The target was a MaoC-like domain-containing protein from Burkholderiales, possibly just one domain of it.

Target sequence: MQNETTLKAGATMSFRKTMTVAEQAFFTGISGNLAPLHVDAAAAREAGFTNMLSFEMAVLALASTCLNRIAGKAWRLGKLDLAFDAPVVVGSTIEAIATVTGVAATALTFDVRCVIDTEDGGRQVIGGTAAMLPLVG

Starting nanobody, numbered sequentially along the chain: QVQLVQSGGGLVQAGGSLRLSCAASVRISSLLLMGWYRQAPGKQRELVADIFSRGFIRYADSGKGRFTISRDNAKNTVYLQMNRLKPEDTAVYYCHAHNRGDNVEGAWGQGTQVTVSS

All structures and binding effects described here were predicted by computation, and none was measured.

## Trial 1: R54S+N99S

In the binder's CDR2, R54 formed a salt bridge with target D117 and touched its neighbouring loop, while N99 in CDR3 had no stable partner. The pair of replacements had no net effect on predicted binding, and the starting design remained the incumbent. S54 lay against target G121 and hydrogen-bonded to the G122 backbone, and S99 grazed target E95. These contacts may have offset the lost bridge.

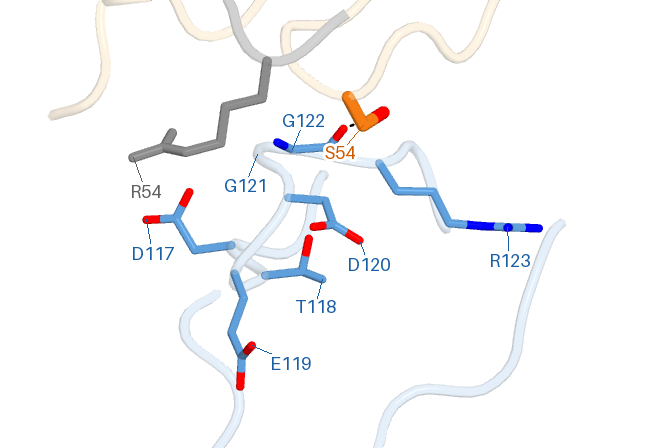
R54S beside target D117 to R123, with the old side chain gray, the new one orange and target residues blue. These views use one predicted model apiece and draw its polar contacts as dashes; the discussion ignores those that don't recur across predictions.

## Trial 2: L32F

Binder L32, in CDR1, rested on target E95, I97 and V115. The L32F variant was predicted to bind worse and was dropped. No reliable pose emerged, so the cause was unclear, though a rigid ring may suit this strand surface less well than leucine.

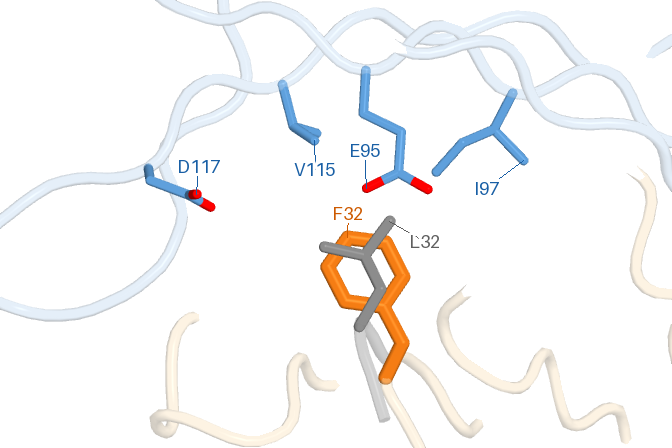
L32F with target E95, I97, V115 and D117.

## Trial 3: F56I

The ring of F56, in CDR2, lay against target G122 and Q124. The predicted call on F56I was enhanced binding, and it became the incumbent. I56 contacted target G122 and R123, while binder H98 and V104 gained contact with target M13. The smaller, branched side chain perhaps let the whole binder settle more favorably.

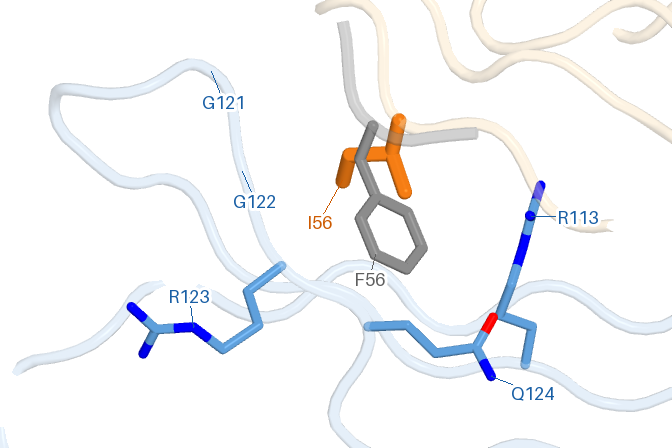
F56I with target R113 and G121 to Q124.

## Trial 4: L32N+L33M

Both CDR1 leucines touched target I97, and L32 also reached E95. With L32N+L33M, predicted binding was impaired, and the incumbent stayed. M33 kept the I97 contact, but N32 only hydrogen-bonded to target E95. Losing nonpolar cover over I97 was a plausible cost, although neither replacement was tried alone.

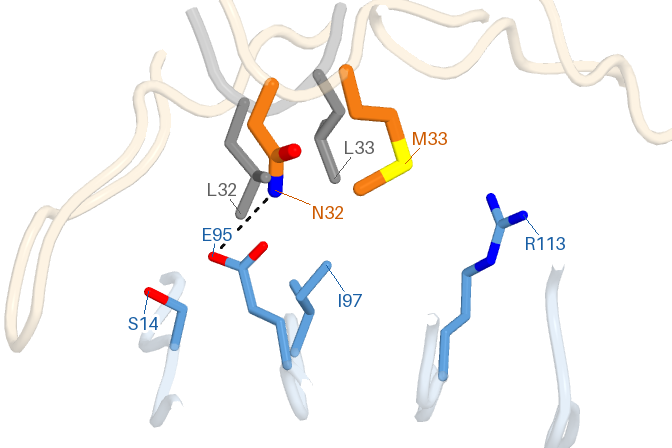
L32N+L33M with target S14, E95, I97 and R113.

## Trial 5: R58N

R58, in CDR2, made a salt bridge with target D111 and lay against target R113 despite their like charges. The R58N variant bound worse in the prediction and was set aside. N58 touched only target Q124. A short, neutral amide could not replace the bridge, which was probably worth more than any relief from repulsion.

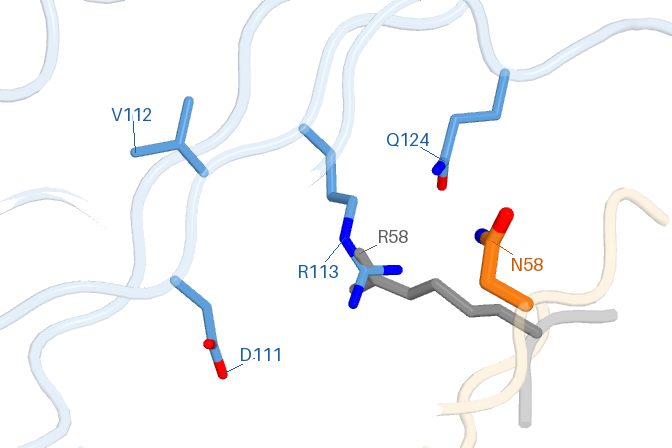
R58N with target D111, V112, R113 and Q124.

## Trial 6: R100K+G101A

In CDR3, R100 formed a salt bridge with target E95 near target R16, and the G101 backbone hydrogen-bonded to target S14. The predicted call was little change in binding, so the incumbent was kept. Neither K100 nor A101 held a lasting contact. The original interactions at this part of the loop apparently contributed little on balance.

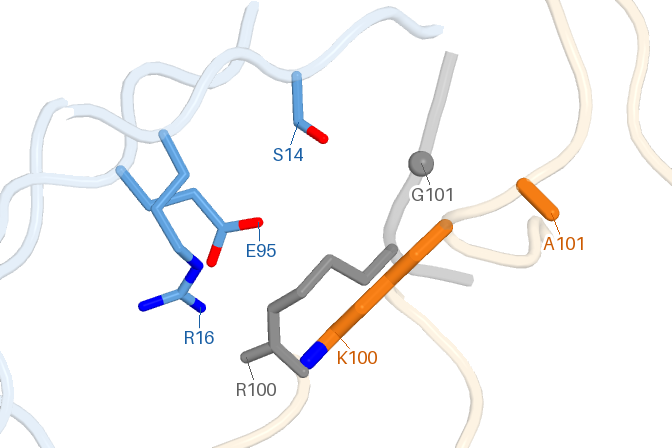
R100K+G101A with target S14, R16 and E95.

## Trial 7: H96S+H98L

In CDR3, H96 hydrogen-bonded to target T12, while H98 lay along target T12 to S14 and hydrogen-bonded to S14. Replacing both impaired predicted binding, and the pair was discarded. The complex could not be modelled reliably. This polar stretch of strand may need a hydrogen-bonding partner, which leucine's side chain cannot supply, but the two effects were not separated.

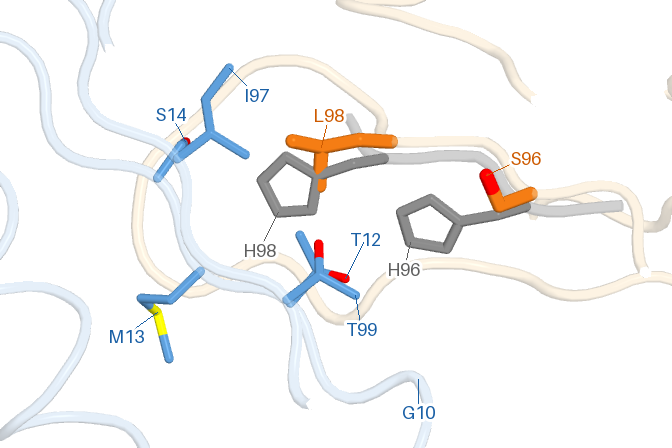
H96S+H98L with target G10, T12, M13, S14, I97 and T99.

## Trial 8: H96T

Binder H96, still touching and hydrogen-bonding to target T12, was next replaced alone. The H96T variant was expected to bind about the same and was not adopted. T96 had no persistent partner, and the pose shifted, bringing binder G101 to target E95 and binder D102 to target F15. H96 thus seemed dispensable, which cast some suspicion on H98L in the previous trial.

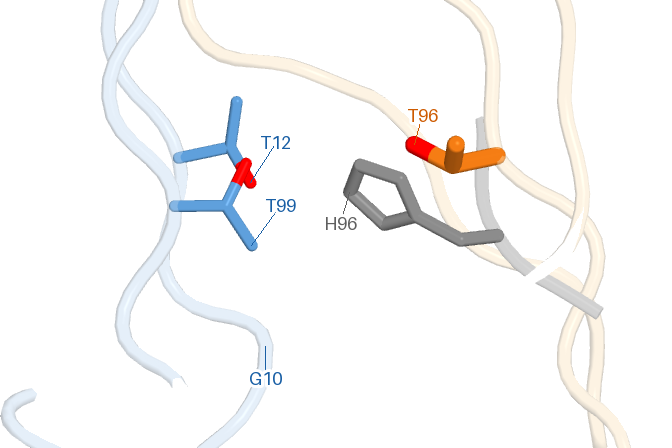
H96T with target G10, T12 and T99.

## Trial 9: L33E+F52T

L33 in CDR1 and F52 in CDR2 both leaned on target I97, and F52 also covered V115. The predicted call was greatly reduced binding, leaving the incumbent in place. No trustworthy pose was found. Putting a charge and a small polar group against this hydrophobic patch probably removed favorable burial, though each one's share was unknown.

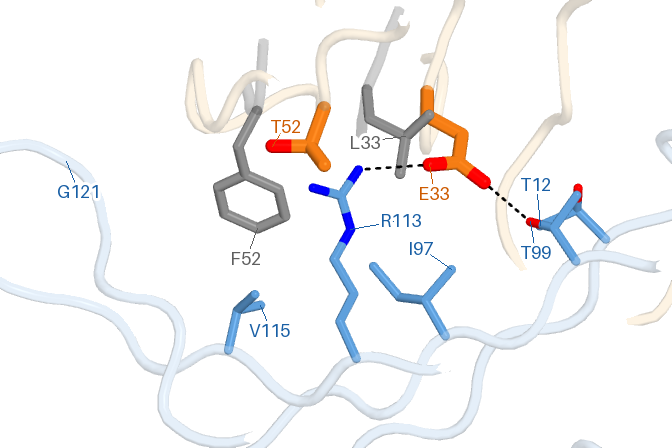
L33E+F52T with target T12, I97, T99, R113, V115 and G121.

## Trial 10: L33D

Binder L33, in contact with target I97, was changed on its own to aspartate. Predicted binding was impaired, and the replacement was not kept. The binder's placement was again uncertain. A carboxylate is costly to strip of water beside an isoleucine, which could explain this result and part of the previous one.

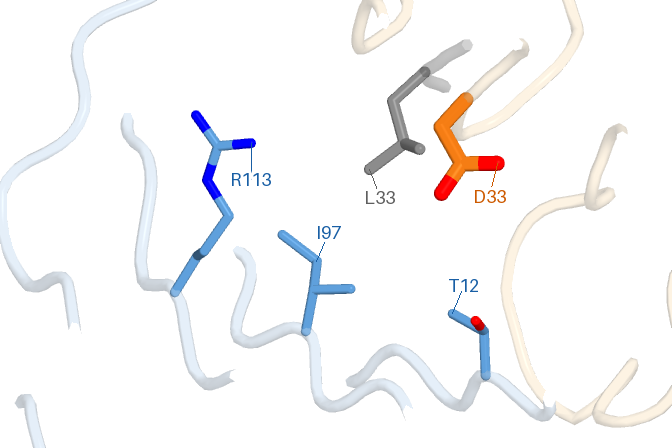
L33D with target T12, I97 and R113.

## Trial 11: F52L+G106S

Binder F52 covered target I97 and V115, while G106 in CDR3 only brushed target T12. The F52L+G106S variant was predicted to bind better and became the incumbent. L52 sat against target I97 and R113, and S106 hydrogen-bonded to the backbone of target G10. Leucine may have fitted the patch better while keeping it nonpolar, but this trial could not divide the credit.

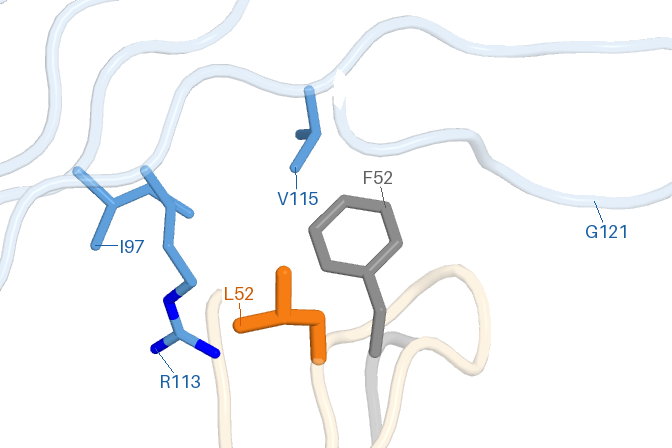
F52L with target I97, R113, V115 and G121.

## Trial 12: H98Q

Binder H98 now lay on target T12 and hydrogen-bonded to its backbone. The predicted call on H98Q was enhanced binding, and it was carried forward. Q98 kept the T12 contact without that bond, while binder G101 gained backbone bonding to target S14 and binder D102 reached target M13. A flexible polar side chain possibly helped CDR3 lie along the strand.

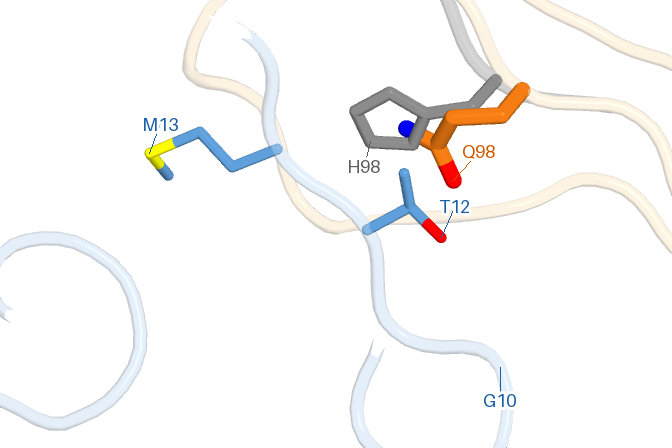
H98Q with target G10, T12 and M13.

## Trial 13: L52F

Binder L52, by then touching target I97, R113 and V115, was returned to phenylalanine. Predicted binding was severely impaired, so leucine stayed. No dependable pose remained. This single reversion supported a real contribution from L52 in the current design. Earlier designs had accommodated F52, so the ring perhaps conflicted with how the interface had since settled.

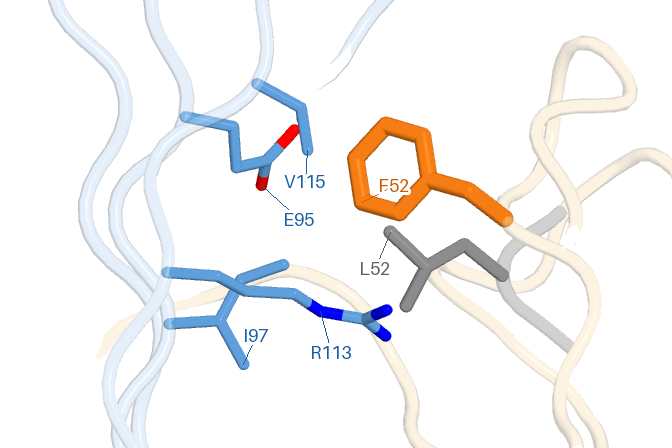
L52F with target E95, I97, R113 and V115.

## Trial 14: L33I+G101D

Binder L33 now only skimmed target T12 and R113, and binder G101 bonded through its backbone to target S14. The L33I+G101D variant was modelled as binding worse and was dropped. I33 made the same faint contacts, whereas D101 lost the S14 bonding and just grazed target M13. That pointed tentatively to G101D, although the bonding had been lost without penalty in trial 6.

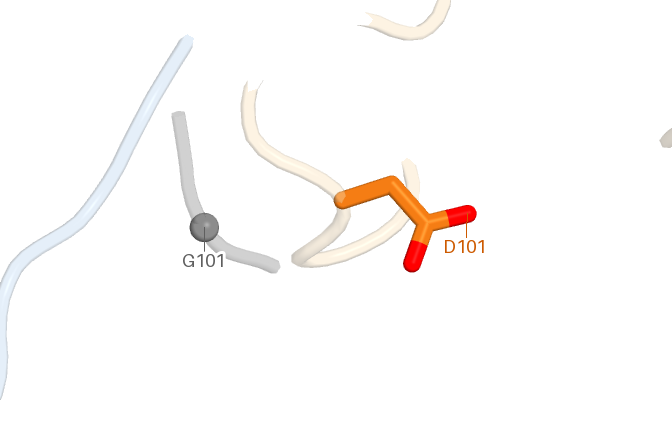
G101D, with the old binder laid onto the new pose and no target residue close enough to draw.

## Trial 15: L32F+V104T

Binder L32 rested on target S14 and I97, and V104 in CDR3 touched target M13. The predicted call was a large reduction in binding, and the incumbent stood. F32 spread across target T12, S14, E95 and I97, but T104 had no settled contact, and binder R54 lost its packing against target E95 and V115. Both replacements may have hurt: L32F had already fared poorly alone, and threonine put a hydroxyl beside a methionine.

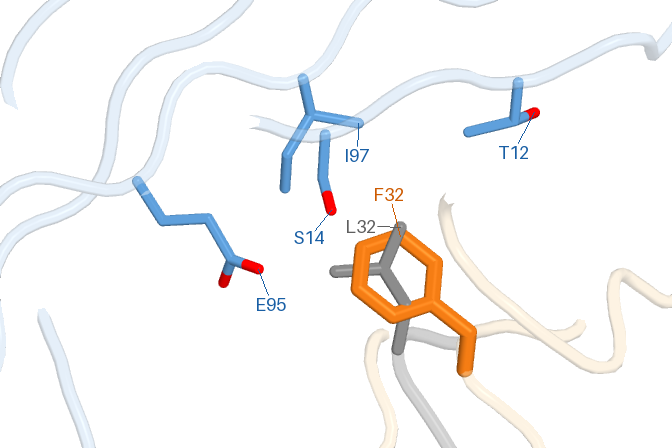
L32F with target T12, S14, E95 and I97.

## Trial 16: R58M+D102Y

Binder R58 still bridged to target D111 and lay along R113, while D102 in CDR3 touched target M13. The pair brought a severe impairment of predicted binding and was discarded. There was no credible pose to inspect. Methionine, like asparagine earlier, could not form the salt bridge, though the bulky tyrosine might also have contributed.

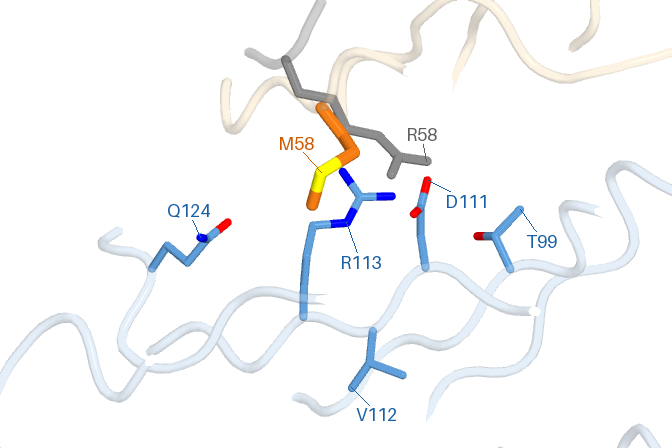
R58M with target T99, D111, V112, R113 and Q124.

## Trial 17: V104I+S106G

In CDR3, V104 touched target M13, and S106 made only glancing contact with target G10 and A11. The V104I+S106G variant was predicted to bind better and became the incumbent. I104 nestled against target A11, T12, M13 and helix residue I70, and formed a backbone hydrogen bond with T12. G106 had no regular partner, and binder G101 lost its bonding to target S14. The larger hydrophobic side chain was the likelier source of the gain, but it was not isolated.

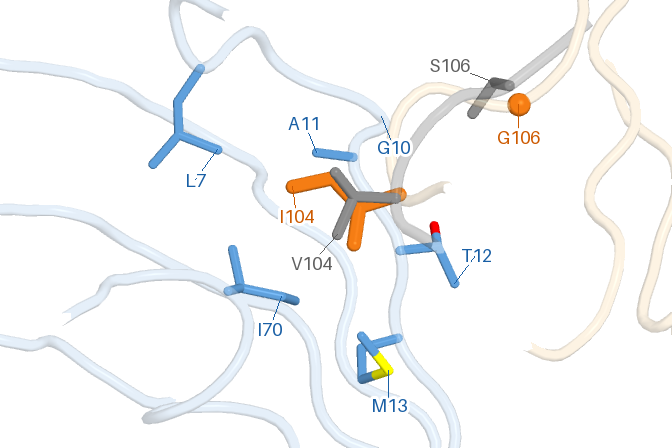
V104I+S106G with target L7, G10, A11, T12, M13 and I70.

## The best design

The last incumbent was the best overall, with a confidently modelled interface and far better predicted binding than the start. It carried F52L+F56I+H98Q+V104I, with position 106 back at glycine.

Final sequence: QVQLVQSGGGLVQAGGSLRLSCAASVRISSLLLMGWYRQAPGKQRELVADILSRGIIRYADSGKGRFTISRDNAKNTVYLQMNRLKPEDTAVYYCHAQNRGDNIEGAWGQGTQVTVSS

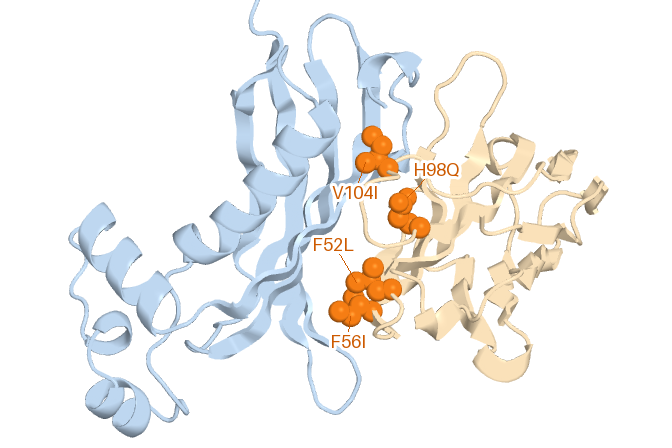
The whole final complex, with the target pale blue, the binder pale orange and side chains that differ from the start as orange spheres.

## What the target wants

The predictions favored medium-sized aliphatic side chains on the target's strands. Binder L32 and L52 covered target I97, with L52 also reaching R113 and V115. Binder I56 lay against target V115, G122 and R123. In CDR3, they favored isoleucine at 104, reaching target M13 and I70 while its backbone paired with T12, and polar glutamine at 98 over T12.

Among the charges, the best-supported was binder R58 opposite target D111. The final model also paired binder D50 with target R113, which was never tested. Binder R54 bridged to target E95 and D117, and binder R100 to E95, but both had been replaced in earlier paired trials with little predicted effect. Binder position 96 tolerated threonine.

The predictions argued against phenylalanine at binder position 32 or, in the later design, at 52, against an acid at 33, and against removing the charge at 58. With less certainty, since these came only in pairs, they disfavored small polar residues at 32, 52 and 104, leucine at 98 and aspartate at 101.